The target is an Asp23/Gls24 family envelope stress response protein from Syntrophomonadaceae, possibly one domain of it. The binder is a nanobody, a single antibody domain that reaches its target mainly through three loops, CDR1, CDR2 and CDR3. Every structure and every outcome here comes from a computer model's prediction; no binding has been measured in the laboratory.

Target sequence: MHKITDTEIGIIQVSKEVIQTIAGLAAVDCYGLVGMVSQDLQTGISSILGRENVRKGVDVHYTEQGFVIDLYVMMGYGIKIKEVASSVIQKVTYVLRHTAGIPVAAVNVNVKGVKVPGNR
Starting nanobody: QVQLQESGGGLVQPGGSLRLSCAASGRTDGILATSWFRQAPGKEREFVATAGVRTGRTFYADSVQGRFTVSRDNAKNTVYLQMNSLKPEDTAVYYCAILISAGDDVWYYYWGQGTQVTVSS

Here is the predicted structure of the unmutated complex.
């Protein structure tokens, strides 16, 4: 005897990748960020991600307090890091809550570097 | 697997109150949060409120902050949305949605059928 799957009137899969993409896109729209970064584990060198890969600069895990979002970013030269980080935290928290109803517990901004002027 | 039953919608005059209920049954293990969304005709579905299951934390859309209160009865797997000081712009179908963990890195929203709230003179 096999059961017919219960009818659900709408299932939306919310994968880790979806959360990472939403958070990454919200973050890169913030003033003061050069972009999301990934780090080569063997060299420790950080690489700036294109918009299509921003999710790779975001870690997501669930805790008893809700979702914790870890962002890895490169800051622009001459910016106020604490003010930019606070703005990023607020923006990413807002977007995740209001786009997908995600119960965000914390957004952490990990600054991996600052863009040097004239570097191309 | 999970069945949702919204109730409590109806017609109310501006300034009035309604209380919506969302009862979940079936496989309710792994529920992380229960949320309310709403959709008015011709508009996109918008977030209203979330109640976290284990944290007890709540989050509200700016448009309803201070007027709506979400609460949860964990024993009944039921979430309530108390809507006070209702305005015509609150007119919409209100959907209950339950976020459930299905394993590492996979989460699902299950959506109810919705309940109509109409605020008019």
């Amino acid at each position: 005897m096999h059961k017919i799957t219960d009818t659900e009137i709408g299932i939306i899969q919310v994968s880790k990748e979806v959360i990472q993409t939403i958070a990454g896109l919200a973050a890169v729209d913030c003033y003061g960020l050069v972009g999301m970064v990934s780090q080569d584990l063997q060299t420790g060198i950080s690489s700036i991600l294109g918009r299509e890969n921003v999710r790779k600069g975001v870690d997501v895990h669930y805790t008893e307090q809700g979702f914790v979002i870890d962002l890895y970013v490169m800051m622009g030269y001459g910016i106020k890091i604490k003010e930019v980080a606070s703005s990023v935290i607020q923006k990413v928290t807002y977007v995740l809550r209001h786009t997908a109803g995600i119960p965000v517990a914390a957004v952490n901004v990990n600054v991996k570097g600052v863009k040097v002027p004239g570097n191309r | 697997q999970v069945q949702l039953q919204e109730s409590g919608g109806g017609l109310v005059q501006p300034g009035g109150s309604l209380r919506l209920s969302c009862a979940a049954s079936g496989r309710t293990d792994g529920i992380l949060a229960t949320s309310w969304f709403r959709q008015a005709p011709g508009k996109e579905r918008e977030f209203v409120a979330t109640a976290g299951v284990r944290t007890g934390r709540t989050f509200y859309a700016d448009s309803v902050q201070g007027r709506f209160t979400v609460s949860r009865d964990n024993a009944k797997n039921t979430v309530y949305l108390q809507m006070n000081s209702l305005k015509p712009e609150d007119t919409a179908v209100y959907y209950c949605a339950i976020l459930i963990s299905a394993g590492d890195d996979v989460w699902y929203y299950y959506w109810g059928q919705g309940t109509q709230v109409t605020v008019s003179s």

Residues are numbered sequentially along each chain. In the predicted starting pose, the binder's CDR3 runs alongside a target strand: Asp105, Trp107, Tyr109 and the framework residue Trp111 form backbone hydrogen bonds with the target's Lys16, Val14, Ile12 and Gly10. Trp107 also packs against Ile19 and Phe67. CDR1 places Leu32 against the target's Tyr62 and Phe67, while CDR2 places Thr55 against Gln65 and Phe59 against Arg97 and Pro103. Each step below makes its changes to the best design so far; try to guess the answer before reading on.

## Step 1: Thr55Gly and Asp105Phe

In CDR2, Thr55 packs against the target's Gln65. In CDR3, Asp105 pairs backbone to backbone with Lys16 and forms a salt bridge with it. Does the Thr55Gly, Asp105Phe variant bind more tightly or more loosely than the starting design?

Far more loosely, by prediction, so the starting design remains the best design so far. The model finds no trustworthy placement for the variant, so its new contacts cannot be read. Phenylalanine has no charge to offer Lys16, which probably hurts, but the glycine change may share the blame.

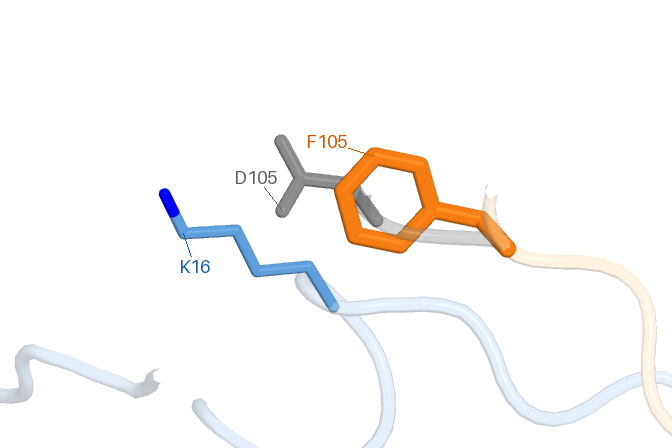
Asp105Phe in close-up, with the old side chain in gray, the new one in orange and the target's Lys16 in blue. The close-ups each come from a single predicted structure, whose polar contacts are dashed; only those that persist from model to model count as bonds in the text.

## Step 2: Gly52Val, Thr55Ser and Tyr109Ile

Gly52 in CDR2 has no steady contact, and its neighbor Thr55 packs on Gln65. Tyr109 in CDR3 pairs with the backbone of Ile12, packs on Val14 and Ala100, and hydrogen-bonds through its side chain to the backbone of Ala100 and Gly101. After Gly52Val, Thr55Ser and Tyr109Ile, how well does the binder bind?

Probably better than before, and all three changes are carried forward. The pose shifts. Val52 now packs on Gln65, while Ser55 keeps that contact and adds two hydrogen bonds to the backbone of Glu64, one from its own backbone and one from its side chain. Ile109 keeps Ile12 and Val14 but gives up Ala100 and Gly101. The new CDR2 contacts may outweigh that loss, though the step cannot separate the three changes.

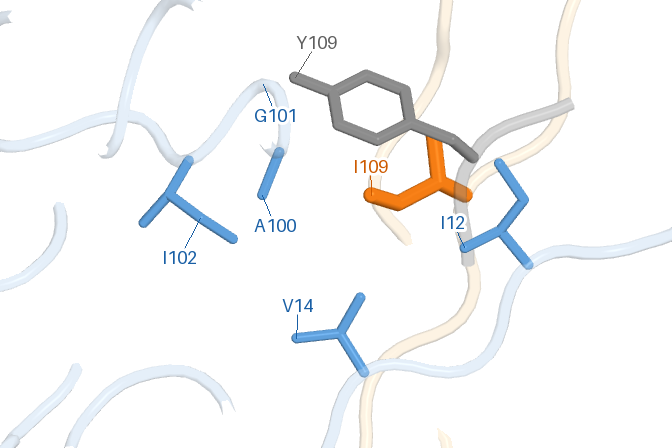
Tyr109Ile in close-up, with the target's Ile12, Val14, Ala100, Gly101 and Ile102.

## Step 3: Tyr108Trp and Ile109Phe

Tyr108 packs on the target's Ile11 and Gln13. Beside it, Ile109 pairs with the backbone of Ile12 and packs on Val14. Do Tyr108Trp and Ile109Phe leave binding intact?

No; they are predicted to impair it, and the best design so far stands. Yet Trp108 keeps both of its partners, and Phe109 keeps its own while adding Gly101 and Ile102. The contacts do not explain the loss. The larger aromatic side chains may simply fit less well.

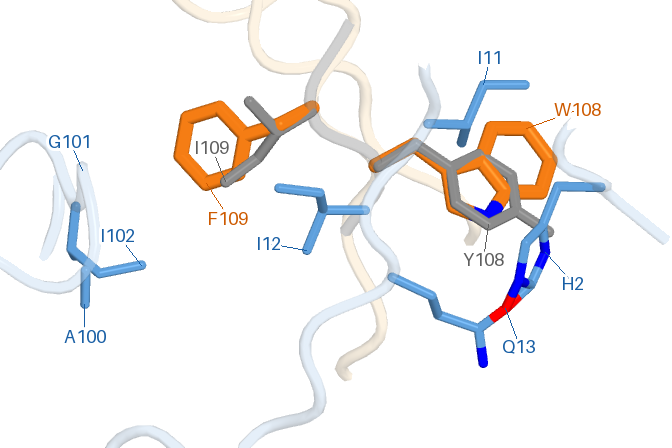
Tyr108Trp and Ile109Phe in close-up, with the target's His2, Ile11, Ile12, Gln13, Ala100, Gly101 and Ile102.

## Step 4: Arg54Glu and Phe59Leu

Both positions are in CDR2. Arg54 lies against the target's Glu64, an oppositely charged residue, and Phe59 packs on Arg97, Val104 and Ala105. Would Arg54Glu with Phe59Leu be a gain or a loss for binding?

A gain, according to the model, and both changes are carried forward. Glu54 still packs on Glu64, although the two now carry like charges, so charge does not explain the result. Leu59 leaves Arg97 and Val104, keeps Ala105 and touches Pro103. Elsewhere, the backbone of Leu32 gains a hydrogen bond to Tyr62. A smaller, greasy side chain at 59 may suit the proline and alanine better.

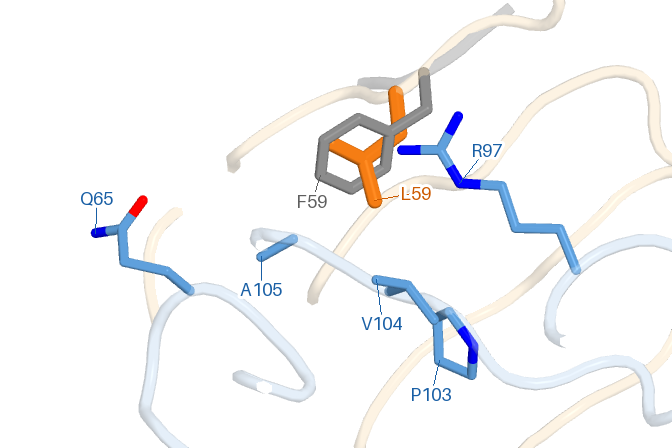
Phe59Leu in close-up, with the target's Gln65, Arg97, Pro103, Val104 and Ala105.

## Step 5: Leu32Phe, Ser55Leu and Leu99Tyr

Leu32 in CDR1 packs on Tyr62 and hydrogen-bonds to it through its backbone. Ser55 holds its two bonds to the backbone of Glu64 and packs on Gln65. Leu99, in CDR3, packs on Tyr62, Phe67 and Pro103. Is binding diminished in the Leu32Phe, Ser55Leu, Leu99Tyr variant?

Yes, greatly diminished in the prediction, and the best design so far is unchanged. The model offers no reliable pose to inspect. Leucine's side chain cannot make the hydrogen bond that serine's does, which is one likely cost among three changes that cannot be told apart.

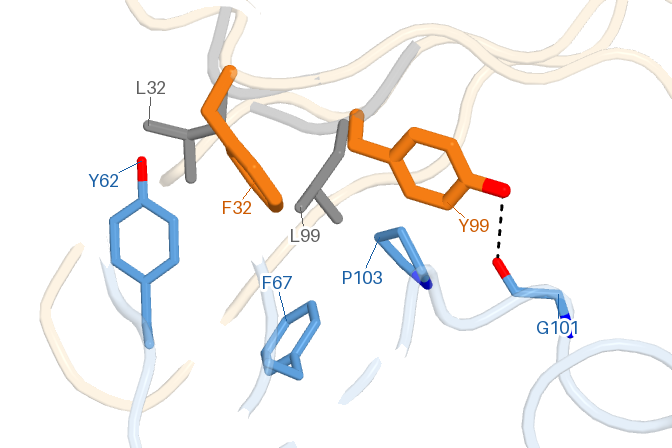
Leu32Phe and Leu99Tyr in close-up, with the target's Tyr62, Phe67, Gly101 and Pro103.

## Step 6: Ser55Val and Ile109Pro

Ser55 again starts with its two bonds to Glu64 and its packing on Gln65, and Ile109 with its backbone pairing to Ile12. Does the Ser55Val, Ile109Pro variant bind more tightly or more loosely than the best design so far?

Much more loosely, the model expects, so neither change is kept. No dependable pose emerges. Valine's side chain cannot hydrogen-bond, and proline is poorly suited to backbone pairing along a strand. Either could plausibly be harmful here.

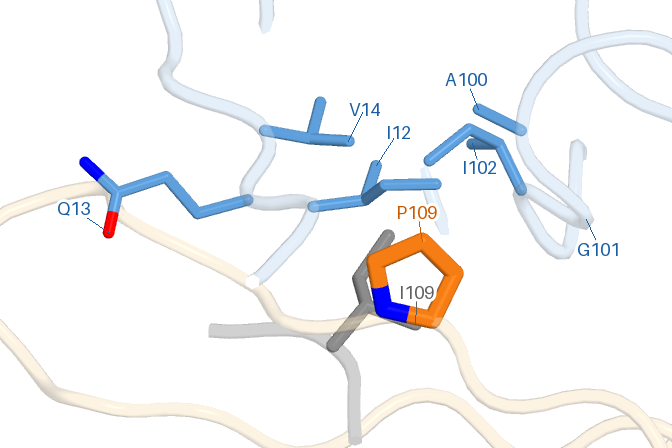
Ile109Pro in close-up, with the target's Ile12, Gln13, Val14, Ala100, Gly101 and Ile102.

## Step 7: Glu54Asp and Leu59Glu

Glu54 packs on the target's Glu64, and Leu59 on Pro103 and Ala105. After Glu54Asp and Leu59Glu, how well does the binder bind?

Probably less well than before, and the best design so far is retained. Asp54 still packs on Glu64. Glu59 gains a salt bridge with Arg97 but abandons Pro103 and Ala105. Around them, Leu32 loses its bond to Tyr62, Val52 its packing on Gln65, and Ser55 its backbone pairing with Glu64. The new salt bridge apparently does not repay these losses.

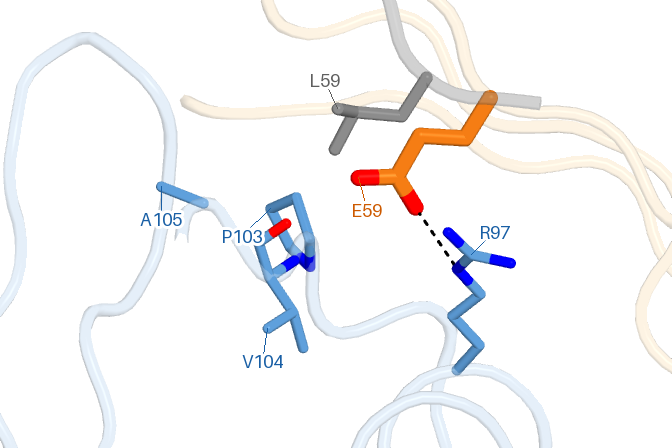
Leu59Glu in close-up, with the target's Arg97, Pro103, Val104 and Ala105.

## Step 8: Val52Ala and Ile109Phe

Val52 packs on the target's Gln65, while Ile109 pairs with the backbone of Ile12. Do Val52Ala and Ile109Phe leave binding intact?

No; the model predicts a severe loss, and the best design so far holds. It gives no pose firm enough to read. Alanine is smaller than valine and can cover less of Gln65, while phenylalanine is bulkier than isoleucine. Either difference may matter, but the step does not say which.

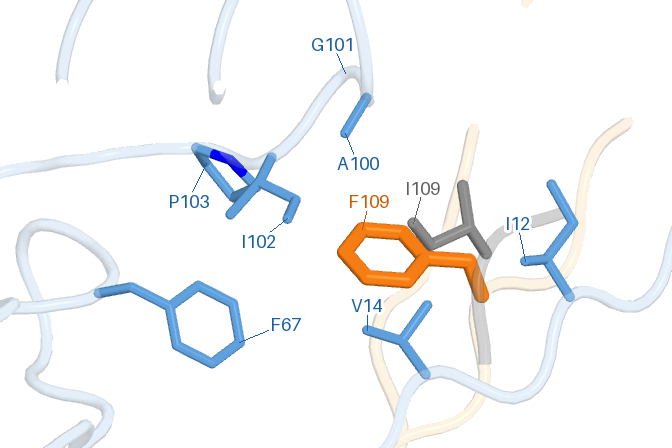
Ile109Phe in close-up, with the target's Ile12, Val14, Phe67, Ala100, Gly101, Ile102 and Pro103.

## Step 9: Arg57Leu and Trp107Phe

Arg57, in CDR2, hydrogen-bonds through its side chain to the backbone of Ala105. Trp107, in CDR3, pairs with the backbone of Val14 and packs on Ser15, Lys16, Ile19, Tyr62 and Phe67. Would Arg57Leu with Trp107Phe be a gain or a loss?

A large loss, by prediction, so both original residues stay. The variant has no trustworthy pose. Phenylalanine is smaller than tryptophan and probably fills less of the space among those five residues, while leucine cannot replace arginine's hydrogen bond.

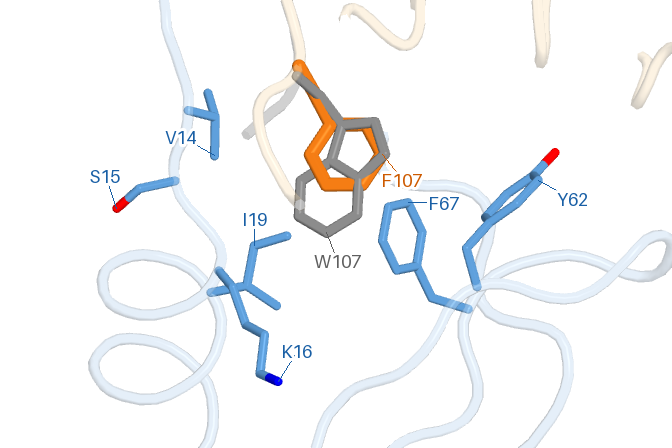
Trp107Phe in close-up, with the target's Val14, Ser15, Lys16, Ile19, Tyr62 and Phe67.

## Step 10: Leu32Trp, Glu54Leu and Tyr110Leu

Leu32 packs on and bonds to Tyr62, Glu54 packs on Glu64, and Tyr110, late in CDR3, packs on Ile11. Is binding diminished in the Leu32Trp, Glu54Leu, Tyr110Leu variant?

Yes, strongly diminished in the model's estimate, and none of the three is kept. Trp32 packs on Tyr62 and Phe67 but loses the backbone bond to Tyr62. Leu54 still touches Glu64, and Leu110 has no steady contact. Ser55 also loses its backbone pairing with Glu64, and Leu99 its packing on Pro103. Leucine is smaller than tyrosine, which may be why Ile11 is left uncovered.

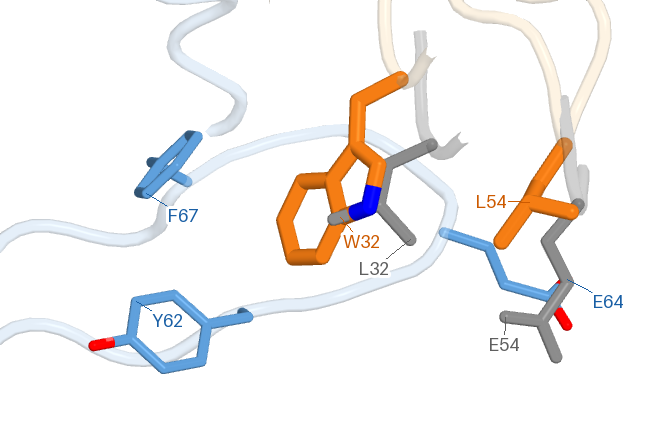
Leu32Trp and Glu54Leu in close-up, with the target's Tyr62, Glu64 and Phe67.

## Step 11: Leu59Tyr and Leu99Gln

Leu59 packs on Pro103 and Ala105; Leu99 packs on Tyr62, Phe67 and Pro103. Does the Leu59Tyr, Leu99Gln variant bind more tightly or more loosely than the best design so far?

Far more loosely, the prediction says, so both leucines remain. There is no reliable pose. Glutamine is polar, a probable mismatch for the largely greasy surroundings of position 99, though the tyrosine may contribute too.

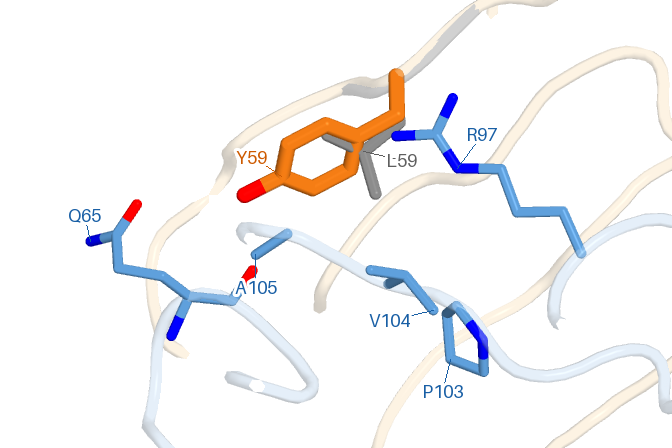
Leu59Tyr in close-up, the variant laid onto the earlier design's pose, with the target's Gln65, Arg97, Pro103, Val104 and Ala105.

## Step 12: Ser55Asn and Tyr108Arg

Ser55 bonds twice to the backbone of Glu64 and packs on Gln65. Tyr108 packs on Ile11 and Gln13. After Ser55Asn and Tyr108Arg, how well does the binder bind?

Probably less well than before, and the best design so far is kept. Asn55 retains the side-chain bond to Glu64's backbone and adds one to Gln65, but its backbone pairing with Glu64 disappears. Arg108 keeps both partners and gains a hydrogen bond to Gln13. The lost pairing may count, but the contacts do not fully account for the result.

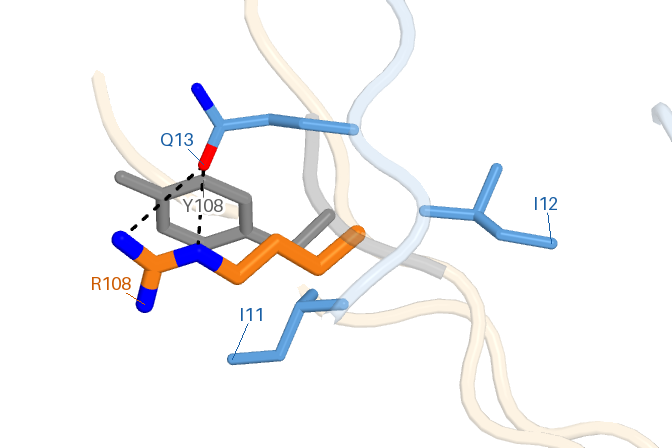
Tyr108Arg in close-up, with the target's Ile11, Ile12 and Gln13.

## Step 13: Thr50Ala and Tyr108Asp

Thr50, in CDR2, packs on the target's Pro103, and Tyr108 packs on Ile11 and Gln13. Do Thr50Ala and Tyr108Asp leave binding intact?

Yes, and they are predicted to improve it; both are carried forward. Ala50 only grazes Pro103. Asp108 stays on Ile11 and hydrogen-bonds to Gln13. Val52 gains Gly66, while Ser55 no longer packs on Gln65. A small polar residue may suit position 108, but Arg108 also bonded to Gln13, so that bond alone cannot be the explanation.

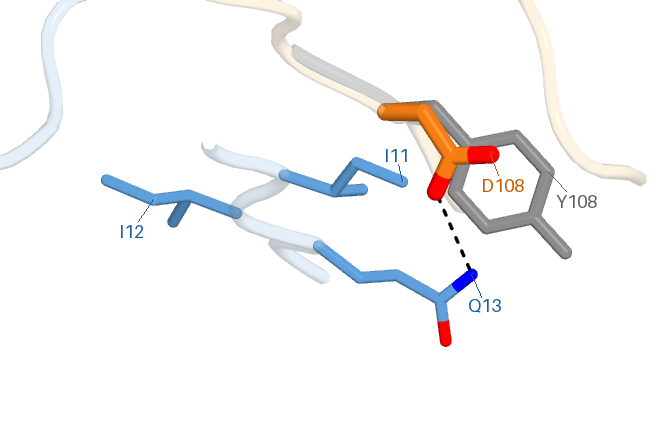
Tyr108Asp in close-up, with the target's Ile11, Ile12 and Gln13.

## Step 14: Ala50Leu and Ser55Phe

Ala50 grazes Pro103, and Ser55 holds its two hydrogen bonds to the backbone of Glu64. Would Ala50Leu with Ser55Phe be a gain or a loss?

A heavy loss, as modelled, and the best design so far stays. Leu50 packs fully on Pro103, but Phe55 merely packs on Glu64, with both hydrogen bonds gone. Val52 leaves Gly66, Glu54 leaves Glu64 and Leu59 leaves Pro103. Phenylalanine's side chain cannot hydrogen-bond as serine's does, a likely part of the cost.

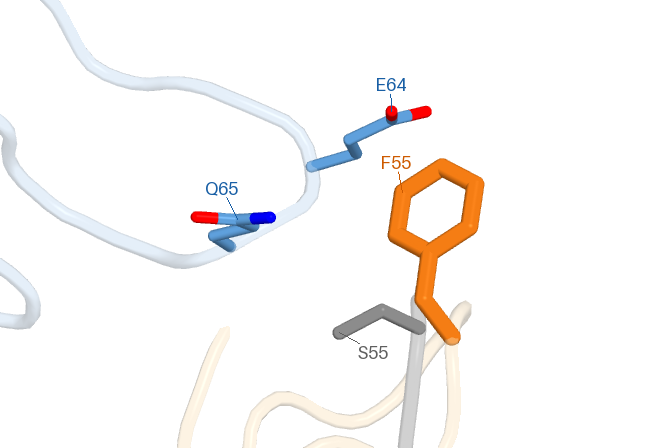
Ser55Phe in close-up, with the target's Glu64 and Gln65.

## Step 15: Ala33Leu, Arg57Ile and Asp108Met

Ala33, in CDR1, packs on Pro103. Arg57 packs on and hydrogen-bonds to Gln65, and Asp108 packs on Ile11 and bonds to Gln13. Is binding diminished in the Ala33Leu, Arg57Ile, Asp108Met variant?

Yes, markedly diminished by prediction, so all three changes are dropped. Leu33 reaches Tyr62 and Phe67 as well as Pro103. Ile57 and Met108 still pack on Gln65 and Gln13, but without hydrogen bonds, and Ser55 loses its backbone pairing with Glu64. Swapping polar side chains for greasy ones probably costs more than the added packing returns.

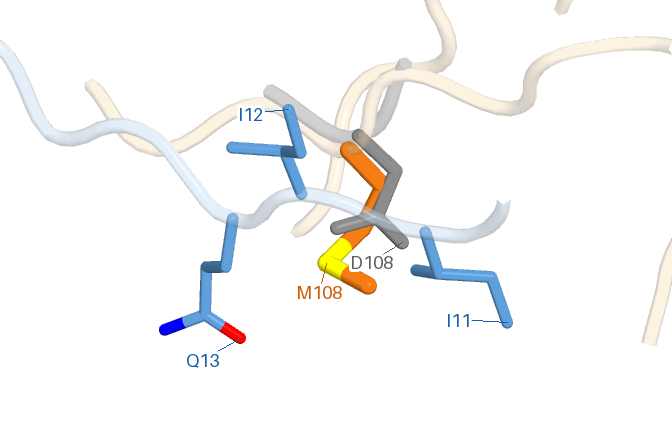
Asp108Met in close-up, with the target's Ile11, Ile12 and Gln13.

## Step 16: Leu59Val and Asp108Met

Leu59 packs on Pro103 and Ala105, and Asp108 starts with its contact to Ile11 and its bond to Gln13. Does the Leu59Val, Asp108Met variant bind more tightly or more loosely than the best design so far?

Much more loosely, in the model's view, and neither change is kept. Val59 packs on Arg97 instead of Pro103 and Ala105. Met108 packs on Ile11 and Gln13 without the hydrogen bond. Arg57 also loses its bond to Gln65. Valine is shorter than leucine, which may explain the lost contacts at 59.

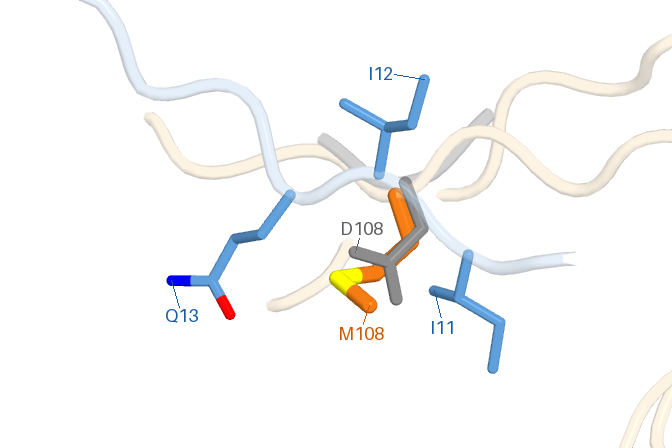
Asp108Met, here alongside Leu59Val, in close-up with the target's Ile11, Ile12 and Gln13.

## Step 17: Glu54Asp, Leu59Phe and Leu99Tyr

Glu54 packs on Glu64, Leu59 on Pro103 and Ala105, and Leu99 on Tyr62, Phe67 and Pro103. After Glu54Asp, Leu59Phe and Leu99Tyr, how well does the binder bind?

Probably much less well, and the best design so far is untouched. Asp54 keeps Glu64. Phe59 takes up Arg97 and Val104 but leaves Pro103. Tyr99 turns to Gly101 and Ile102, keeping Pro103 but leaving Tyr62 and Phe67. Asp105 regains a salt bridge with Lys16, yet Trp107 loses Tyr62. The larger, more polar tyrosine may not fit where Leu99 sat.

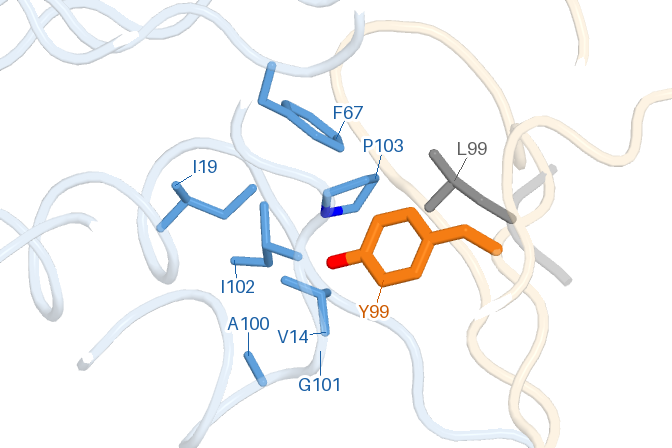
Leu99Tyr in close-up, with the target's Val14, Ile19, Phe67, Ala100, Gly101, Ile102 and Pro103.

## Step 18: Ser35Thr, Val106Pro and Ile109Arg

Ser35, in CDR1, has only marginal contact with Pro103. Val106 packs on Gln13, and Ile109 pairs with the backbone of Ile12. Do Ser35Thr, Val106Pro and Ile109Arg leave binding intact?

No; a severe loss is predicted, and the best design so far stands. The model gives no dependable pose. A proline within the pairing stretch of CDR3 is a plausible culprit, as is a charged arginine in place of isoleucine, but the step does not separate them.

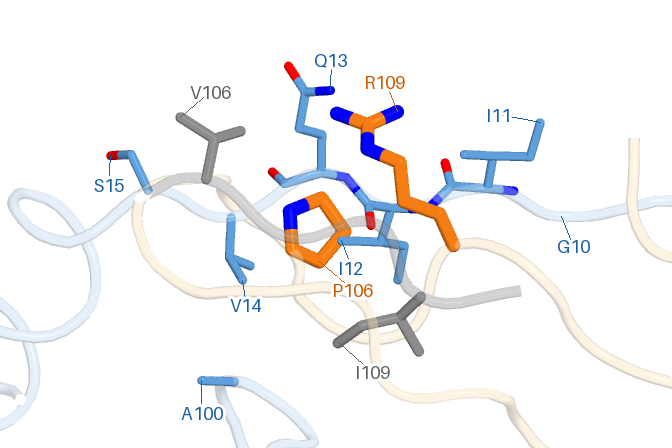
Val106Pro and Ile109Arg in close-up, the variant laid onto the earlier design's pose, with the target's Gly10, Ile11, Ile12, Gln13, Val14, Ser15 and Ala100.

## What this target wants from a binder

The best design overall is the one reached at step 13. It carries Thr50Ala, Gly52Val, Arg54Glu, Thr55Ser, Phe59Leu, Tyr108Asp and Tyr109Ile, and is predicted to bind far better than the starting design.

Final sequence: QVQLQESGGGLVQPGGSLRLSCAASGRTDGILATSWFRQAPGKEREFVAAAVVESGRTLYADSVQGRFTVSRDNAKNTVYLQMNSLKPEDTAVYYCAILISAGDDVWDIYWGQGTQVTVSS

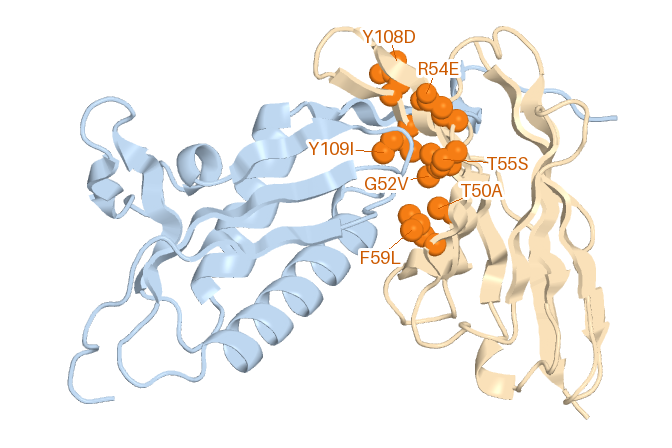
The whole final complex, with the target in pale blue, the binder in pale orange and the side chains that differ from the start as orange spheres.

Every step combines changes, so these lessons describe what the predictions favor, not proven effects of single residues.

The core is CDR3 paired along the target's strand from Gly10 to Lys16. The predictions favor keeping Asp105 beside Lys16 and the broad Trp107 among Val14, Lys16, Ile19, Tyr62 and Phe67. At 109 they favor isoleucine: phenylalanine, proline and arginine all appear only in losing steps. At 108 they favor aspartate near Ile11 and Gln13, over tryptophan, arginine or methionine.

Greasy side chains of moderate size suit the patch formed by Tyr62, Phe67, Pro103 and Ala105. Leucine is favored at 32, 99 and 59, and aromatic replacements at all three accompany large losses. Small alanines at 33 and 50 also sit in the best design, and leucine in either place comes with a large loss.

Around Glu64 and Gln65, the predictions favor serine at 55, with its paired hydrogen bonds, valine at 52 and arginine at 57. Greasy replacements at 55 and 57 fare badly, always in company. Glutamate at 54 is favored too, despite its like charge near Glu64, and the contacts leave that unexplained.

What to avoid, then, is proline in the pairing stretch, extra bulk where the fit is already close, and greasy side chains in place of hydrogen-bonding ones. Added contacts alone are a poor guide: several losing variants gain some.